# Refining a nanobody against a Ruegeria acetyltransferase

The target was ribosomal-protein-alanine N-acetyltransferase from Ruegeria, possibly a single domain of it.

Target sequence: MTPEIMADIHAAAFTQSRPWNAVEFANLMANRFNHTVGDKHSFALIQVIAGEAELITIATHPDYQRRGLARRVMTDWHTKARVLGVSRAFLDVASDNLPAISLYQAFGYTPCATRKGYYRRENCHNVDAIVMECRLSGK

Starting nanobody: QVQLVESGGGLVQSGDSLRLSCTASGRSFDLYDMGWYRQAPGKRRELVADIYIGLRTNYADSVKGRFTISRDNTKDTVYLQMNSLKPEDTAVYYCNAEMPHKGVEYWGKGTQVTVSS

Predicted structure:
Amino acid sequence: MTPEIMADIHAAAFTQSRPWNAVEFANLMANRFNHTVGDKHSFALIQVIAGEAELITIATHPDYQRRGLARRVMTDWHTKARVLGVSRAFLDVASDNLPAISLYQAFGYTPCATRKGYYRRENCHNVDAIVMECRLSGK
Amino acid sequence: QVQLVESGGGLVQSGDSLRLSCTASGRSFDLYDMGWYRQAPGKRRELVADIYIGLRTNYADSVKGRFTISRDNTKDTVYLQMNSLKPEDTAVYYCNAEMPHKGVEYWGKGTQVTVSS
């Protein structure tokens, strides 16, 4: 997984905001707490600190959606997190993003907090974030 | 969750310099574009300068050549060096942290800068 591939996917997936470019992904990847998984069409960036992983971003190229790529990337980053000794994973998701919430629930995520007005929306009220968590540690 | 605390404001004379600091608490400072905004009485809040995670900087025309934004990711801090201050620079200065692709934004409470002639 290269910074250039991630930047291409990120720019294609996030057309209504400033996506990160290849230089920015390279800088993020130089941080020892940041980890990436994925392929040329879908990736995740996670941050692992003190046995906890935060899903920072997950993106699938719009032309390759609905092919199970997001589920595959979820599986892969959970596998990597377990290898890194992670026992808990967290993420934020917009409260109106029902497909993403359903995906995370299928991976064992449950709500643990709400951040009111967390996501800005142009021409609308801000949207609440649901903080979701999942245990990753096994015996 | 990020909390932002500004410092370094005060009352100075025209031509003086000030350095503003904004320290972030919480996680993941390295993921946020940082910025300084200001709001004078009766005016809209305006961008002064910002600095991206890739270190590219942008400045309002009114402050170019006088102000310099920088960041130190080891201290979770963004700075605004303000030189050759003018009475027109009088405002409350706010720190901003943004992750645009998620639509996430945080604001500090602001610090007052007053420039007398």

The target's site combined a largely hydrophobic patch (Trp20, Leu28, Ile56), nearby rings (His10, Phe14), charged residues (Arg18, Glu24, Glu54) and a loop bearing Tyr118, Tyr119 and Arg120. Numbering runs sequentially along each chain, not by an antibody scheme, and every edit was to the binder. All structures and binding changes were computed, not measured.

## 1. Leu31Phe and Tyr106His

Leu31Phe in CDR1 with Tyr106His in CDR3 was predicted to give a better binder, and this became the working design. Leucine had packed only against the target's Ile56, whereas phenylalanine also reached Trp20, Leu28, Asn34, Leu45 and Gln47. His106 stayed against target Tyr118 without tyrosine's hydrogen bond, and binder Asp30 lost its bond to target Asn34. Broader packing plausibly outweighed both losses.

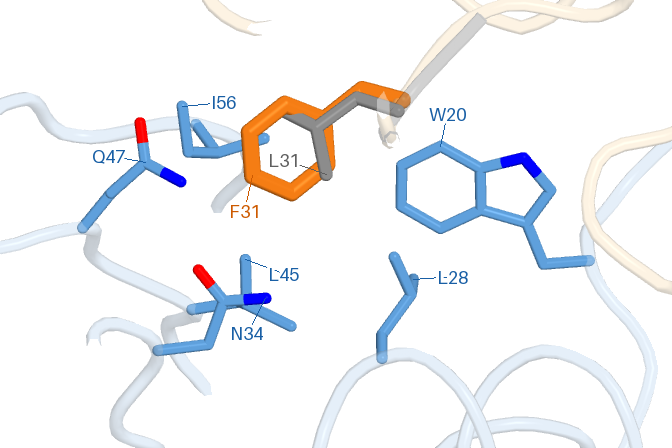
Leu31Phe, with the old side chain gray and the new one orange, among target residues Trp20, Leu28, Asn34, Leu45, Gln47 and Ile56 in blue. Only one of the repeated predictions is pictured each time, with dashes for its possible hydrogen bonds; the text goes by what most predictions agree on, which may be fewer bonds.

## 2. Phe31Leu and His101Ser

In the modelled complex, the Phe31Leu, His101Ser variant bound less favorably than the working design. Leucine retained only the target's Leu28 and Ile56. In CDR3, histidine had rested against target His10, Phe14 and Trp20, which the small serine merely grazed. Hydrogen bonds gained elsewhere apparently could not make up for removing two rings.

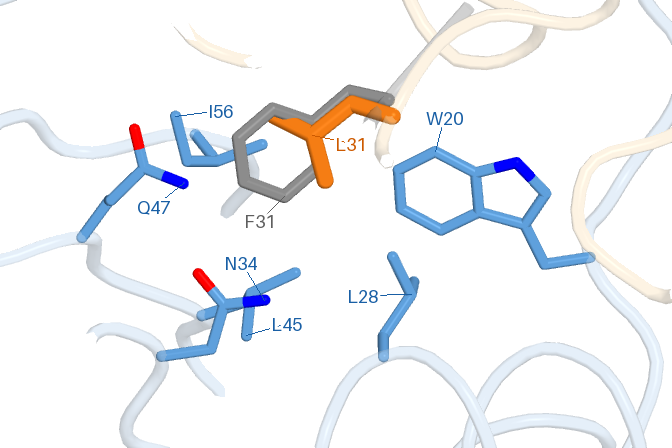
Phe31Leu beside target Trp20, Leu28 and Ile56.

## 3. Ile53Ala and Glu105Met

Carrying Ile53Ala and Glu105Met, the nanobody was predicted to bind worse than the working design. In CDR2, isoleucine had covered the target's Trp20, Glu24 and Leu28, while alanine hardly reached the first two. In CDR3, methionine lay against target Arg120 but lacked the charge for glutamate's salt bridge. Either loss could have mattered.

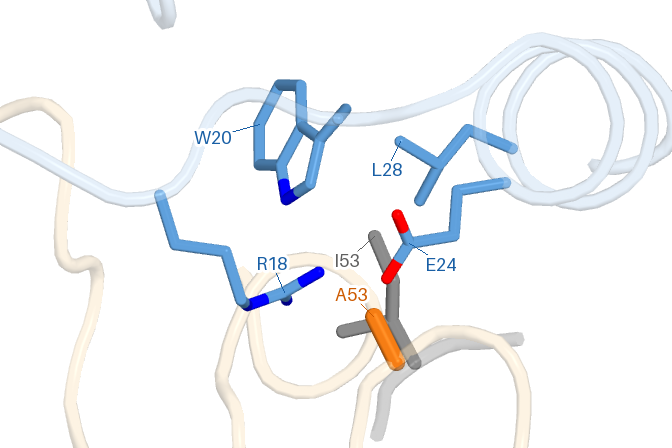
Ile53Ala with target Arg18, Trp20, Glu24 and Leu28.

## 4. Asp33Asn and Tyr52Arg

The edits were Asp33Asn and Tyr52Arg, and the predicted hold on the target was far looser. CDR1's Asp33 had formed a salt bridge with target Arg18, against which CDR2's Tyr52 packed. The variant could not be placed reliably, so its contacts were unknown. Removing a negative charge and adding a positive one beside Arg18 may have caused repulsion.

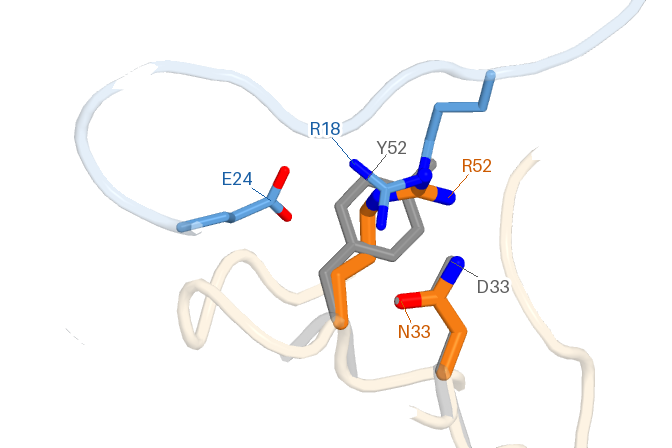
Tyr52Arg and Asp33Asn laid onto the working design's pose, near target Arg18 and Glu24.

## 5. Arg27Ser and Tyr52Arg

Arg27Ser with Tyr52Arg badly hurt predicted binding and left no trustworthy arrangement of the complex. Serine could not supply the salt bridge that CDR1's Arg27 had made with target Glu54. Both designs containing Tyr52Arg fared very poorly, casting suspicion on a positive charge near target Arg18, though neither tested it alone.

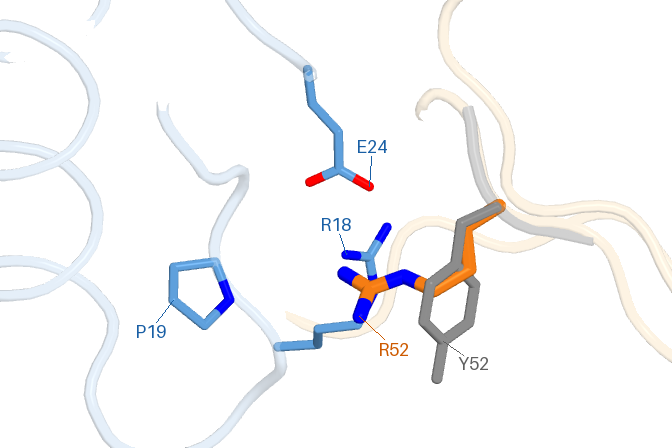
Tyr52Arg superimposed on the working design's pose, with target Arg18, Pro19 and Glu24.

## 6. Tyr52Glu and His101Ser

Tyr52Glu with His101Ser was computed to make a worse binder than the working design. The new glutamate formed a salt bridge with target Arg18 but also approached the target's negatively charged Glu24. Ser101 kept target His10 and Phe14 while losing Trp20. Repulsion, reduced packing or both may have outweighed the new bridge.

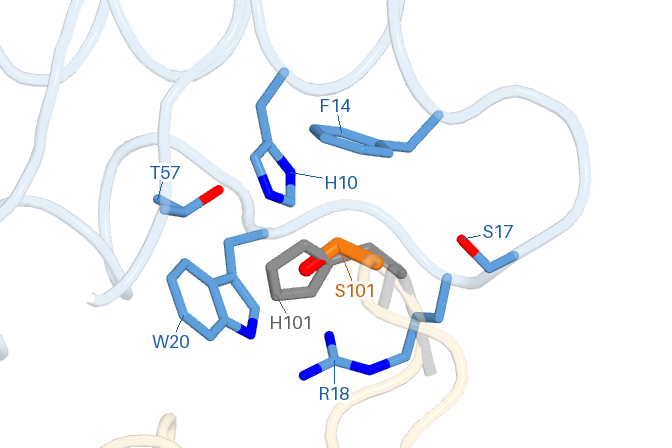
His101Ser facing target His10, Phe14 and Trp20.

## 7. Tyr32Asn and Gly54Pro

When modelled with the target, the Tyr32Asn, Gly54Pro variant bound far less favorably than the working design, and its placement was uncertain. CDR1's Tyr32 had only brushed target Tyr118, but the backbone of CDR2's Gly54 had hydrogen-bonded to target Glu24. Proline lacks an amide hydrogen and restricts backbone shape, so it may have disrupted that arrangement.

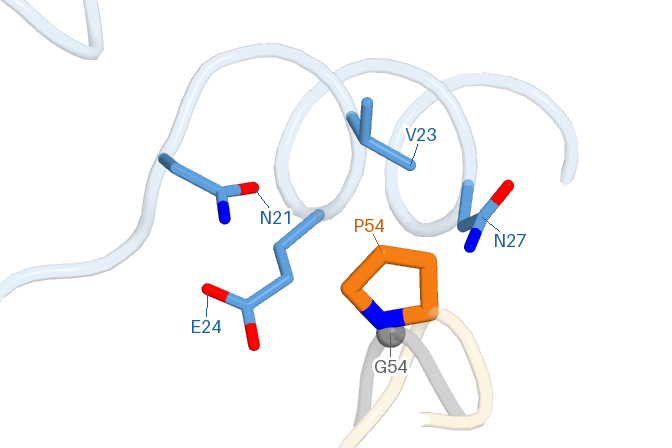
Gly54Pro laid onto the working design's pose, beside target Val23, Glu24 and Asn27.

## 8. Asp33Gln and Ile53Trp

With Asp33Gln and Ile53Trp, the nanobody was expected to bind far worse than the working design. No dependable pose emerged to explain why. Glutamine removed the charge that had paired with target Arg18, and tryptophan may have been too bulky for isoleucine's place against target Trp20, Glu24 and Leu28.

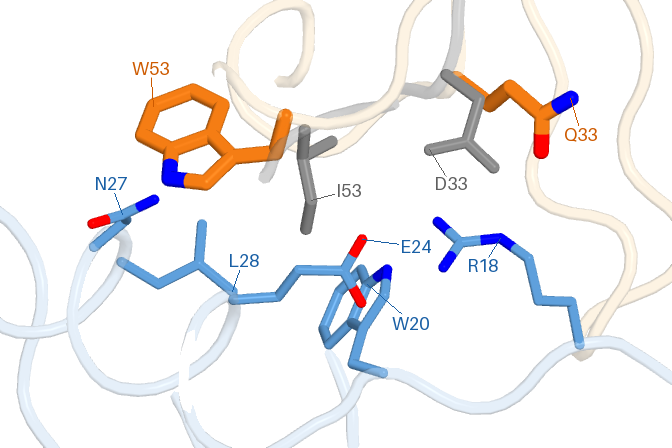
Ile53Trp and Asp33Gln overlaid on the working design's pose, with target Arg18, Trp20, Glu24 and Leu28.

## 9. Phe31Leu and His101Phe

Phe31Leu and His101Phe left the predicted hold about the same, so the working design stayed. Leucine again covered less of the target, just Trp20 and Ile56. Phe101 kept histidine's packing partners, added target Thr57 and made a backbone hydrogen bond to target Ser17. This variant differed from design 2 only at position 101, suggesting that a ring served better there than serine.

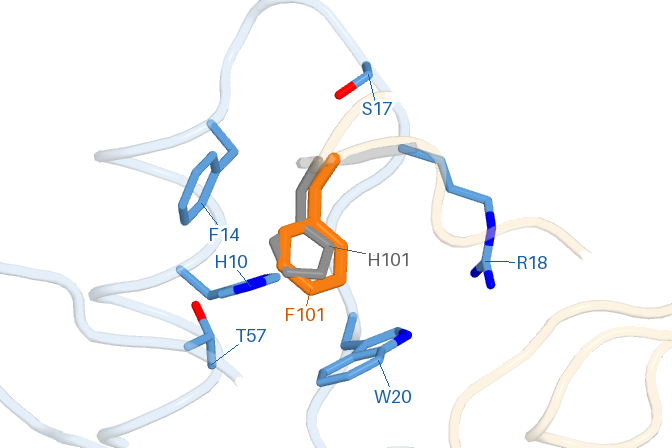
His101Phe among target His10, Phe14, Ser17, Trp20 and Thr57.

## 10. Ile53Val and Pro100Ser

Ile53Val with Pro100Ser helped predicted binding, and both edits entered the working design. Valine gave up target Trp20 but, unlike alanine, still packed against Glu24 and Leu28. In CDR3, serine preserved proline's contact with target Arg18 and added a hydrogen bond to its backbone. Binder His101 also gained a bond to target Thr57. These polar contacts may have more than repaid the trimmed packing.

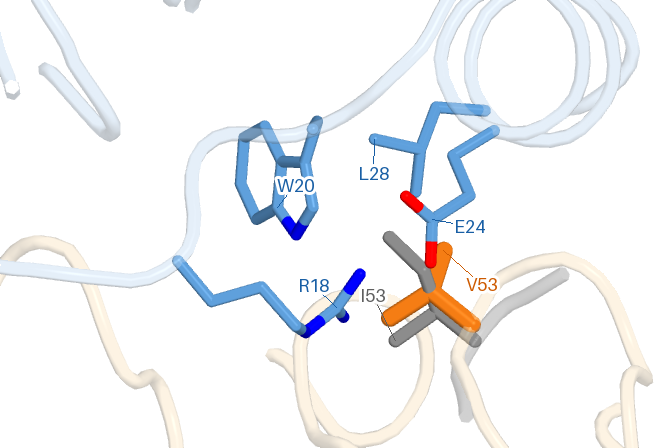
Ile53Val next to target Trp20, Glu24 and Leu28.

## 11. Lys102Asn and Gly103Trp

The CDR3 pair Lys102Asn and Gly103Trp was predicted to yield a worse binder than the new working design. Lysine had hydrogen-bonded to the backbone of target Ile56, whereas the shorter asparagine only skimmed target Tyr119. Tryptophan kept glycine's backbone bond to target Arg120 and packed against that residue and Ser17, but binder Met99 lost target Trp20. The losses seemingly counted for more, even with new backbone bonds from binder His101.

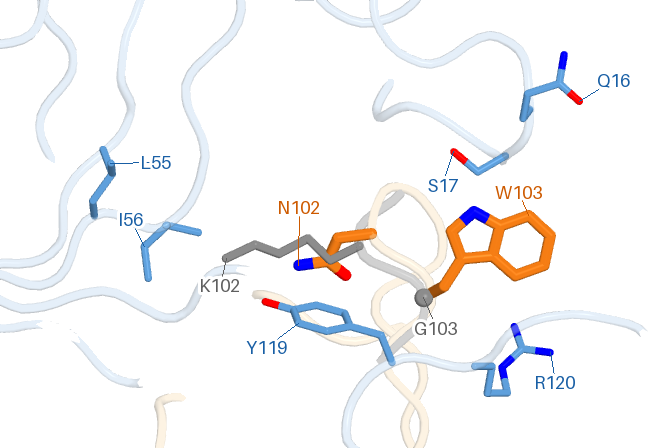
Gly103Trp and Lys102Asn with target Ser17, Ile56, Tyr119 and Arg120.

## 12. Arg27Gly and His101Asn

In the computed complex, the Arg27Gly, His101Asn variant bound less favorably than the working design. Glycine made no lasting contact, forfeiting arginine's packing, hydrogen bond and salt bridges to the target's Glu52 and Glu54. Asn101 still touched target His10 and Trp20 but lost Phe14, Thr57 and histidine's hydrogen bonds. Both edits plausibly contributed.

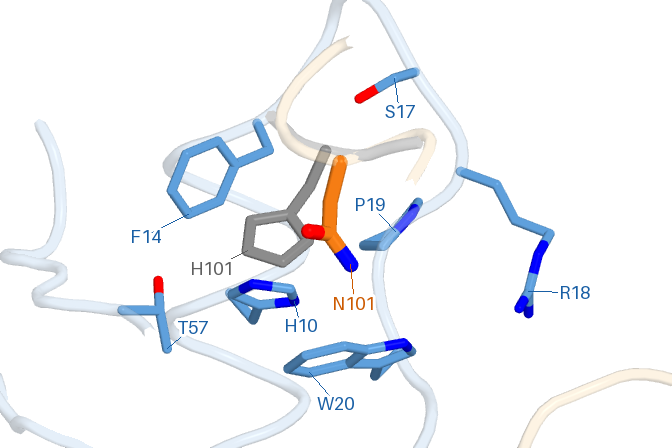
His101Asn near target His10, Phe14, Trp20 and Thr57.

## 13. Asp30Asn and Ser100Asp

Bearing Asp30Asn and Ser100Asp, the nanobody was predicted to bind far worse than the working design. In CDR1, asparagine lost aspartate's hydrogen bond to target Asn31 and made only glancing contacts. Asp100 kept serine's interactions with target Arg18 and even added a salt bridge to target Arg120. The contacts did not explain so large a drop.

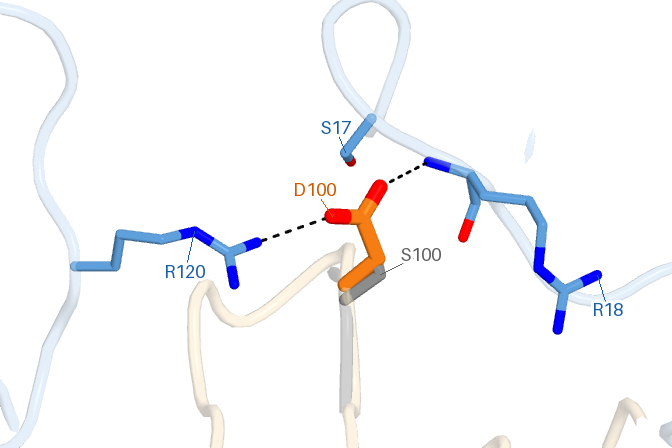
Ser100Asp alongside target Ser17, Arg18 and Arg120.

## 14. Asp30Glu and His101Trp

The edits were Asp30Glu and His101Trp, and the predicted hold was tighter, making this the working design. Longer by one carbon, glutamate hydrogen-bonded to the target's Asn34 and Gln47 as well as Asn31, and packed against Leu28. Tryptophan covered target His10, Phe14, Trp20 and Thr57, exchanging histidine's hydrogen bonds for a backbone bond with target Arg18.

Binder Lys102 also traded its bond to target Ile56 for a salt bridge with Asp92 and packing against Tyr119. Longer reach, a broader ring and this rearrangement could each have helped.

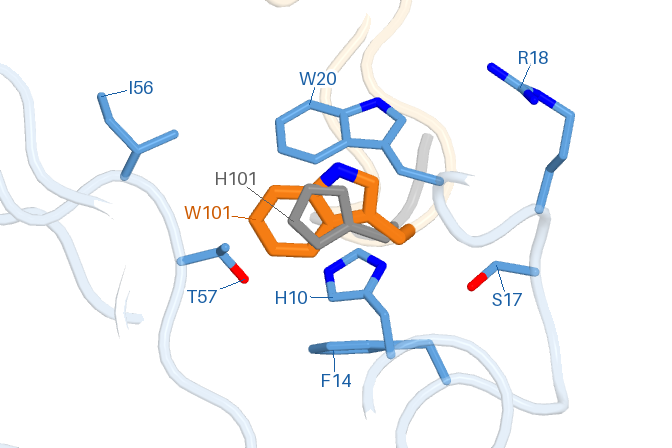
His101Trp amid target His10, Phe14, Arg18, Trp20 and Thr57.

## 15. Glu30Phe and Trp101Phe

Glu30Phe with Trp101Phe was computed to give a far worse binder than that working design. Phe30 touched only target Asn31, its ring unable to replace glutamate's hydrogen bonds. Phe101 kept tryptophan's packing partners but lost the backbone bond to target Arg18, and salt bridges to target Glu54 and Asp92 disappeared elsewhere. Since Phe101 had been tolerated in design 9, position 30 was a reasonable suspect, though the smaller ring at 101 may also have cost something.

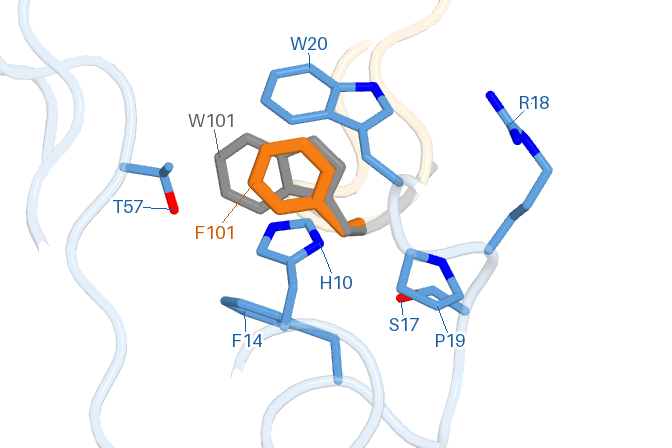
Trp101Phe beside target His10, Phe14, Arg18, Trp20 and Thr57.

## 16. Phe31Tyr and Glu105Asp

Modelled against the target, the Phe31Tyr, Glu105Asp variant bound less favorably than the working design. Tyrosine kept the ring's packing and added hydrogen bonds to target Asn34 and Gln47, but binder Glu30 lost its own bond to Gln47, perhaps through competition. The shorter Asp105 retained the salt bridge to target Arg120 without the packing, and binder Met99 slipped off target Trp20.

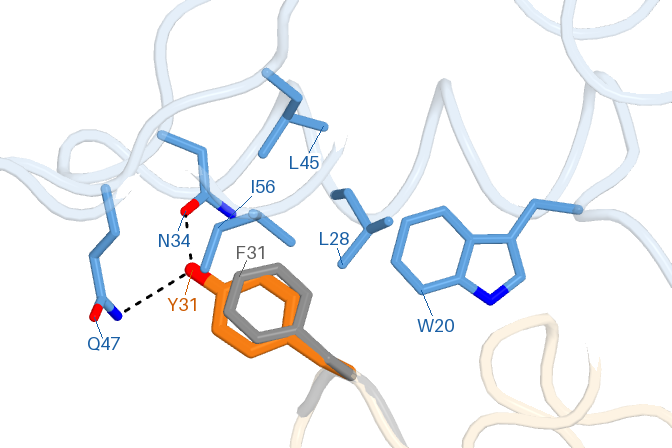
Phe31Tyr with target Trp20, Leu28, Asn34, Gln47 and Ile56.

## 17. Phe31Glu and Gly54Leu

Phe31Glu with Gly54Leu severely hurt predicted binding, leaving the nanobody's position unresolved. Glutamate would have put a charge against the target's hydrophobic Trp20, Leu28 and Ile56, while leucine may have crowded the spot where glycine's backbone bonded to target Glu24.

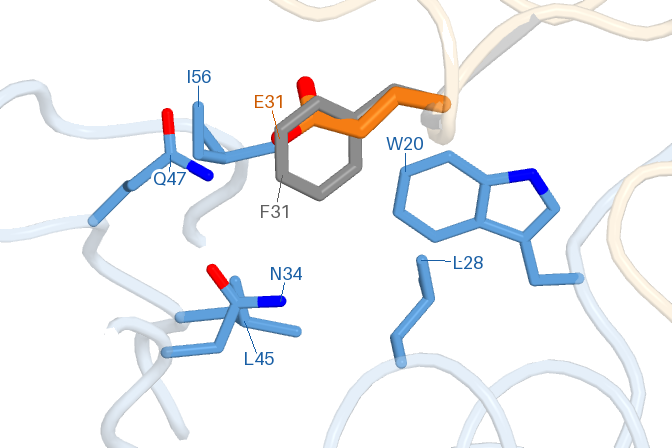
Phe31Glu laid onto the working design's pose, among target Trp20, Leu28 and Ile56.

## What the predictions favored

The best overall was design 14, predicted to bind far better than the start, with a confidently modelled interface. It carried Asp30Glu, Leu31Phe, Ile53Val, Pro100Ser, His101Trp and Tyr106His.

Final sequence: QVQLVESGGGLVQSGDSLRLSCTASGRSFEFYDMGWYRQAPGKRRELVADIYVGLRTNYADSVKGRFTISRDNTKDTVYLQMNSLKPEDTAVYYCNAEMSWKGVEHWGKGTQVTVSS

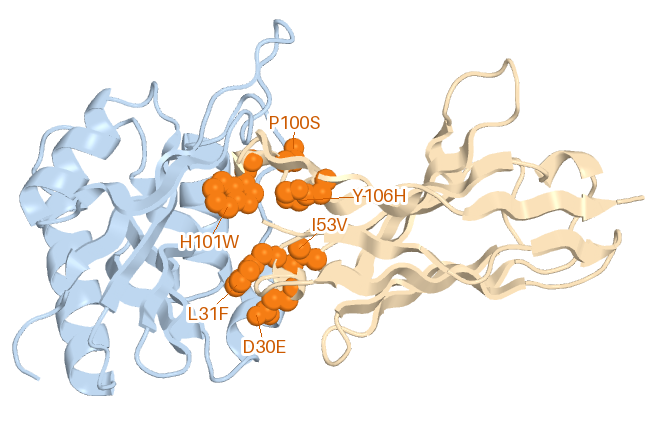
The final complex, with the target pale blue, the binder pale orange and side chains that differ from the start as orange spheres.

Because edits came in pairs, preferences at single positions remained largely inferences. The predictions favored two aromatic anchors on the binder: phenylalanine at 31 against the target's Trp20, Leu28 and Ile56, and tryptophan at 101 against its His10, Phe14 and Trp20. Around these, they favored a long hydrogen-bond acceptor at 30, a modest branched hydrophobe at 53 and a small, uncharged polar residue at 100.

Complementary charges completed the interface, pairing binder Arg27, Asp33 and Lys102 with target Glu54, Arg18 and Asp92 respectively, and binder Glu98 and Glu105 with target Arg120. The predictions argued against removing the tested charges, replacing binder Tyr52 with a charged residue, putting proline or leucine at 54, making 53 very small or very large, or exchanging either aromatic anchor for a small polar or charged side chain.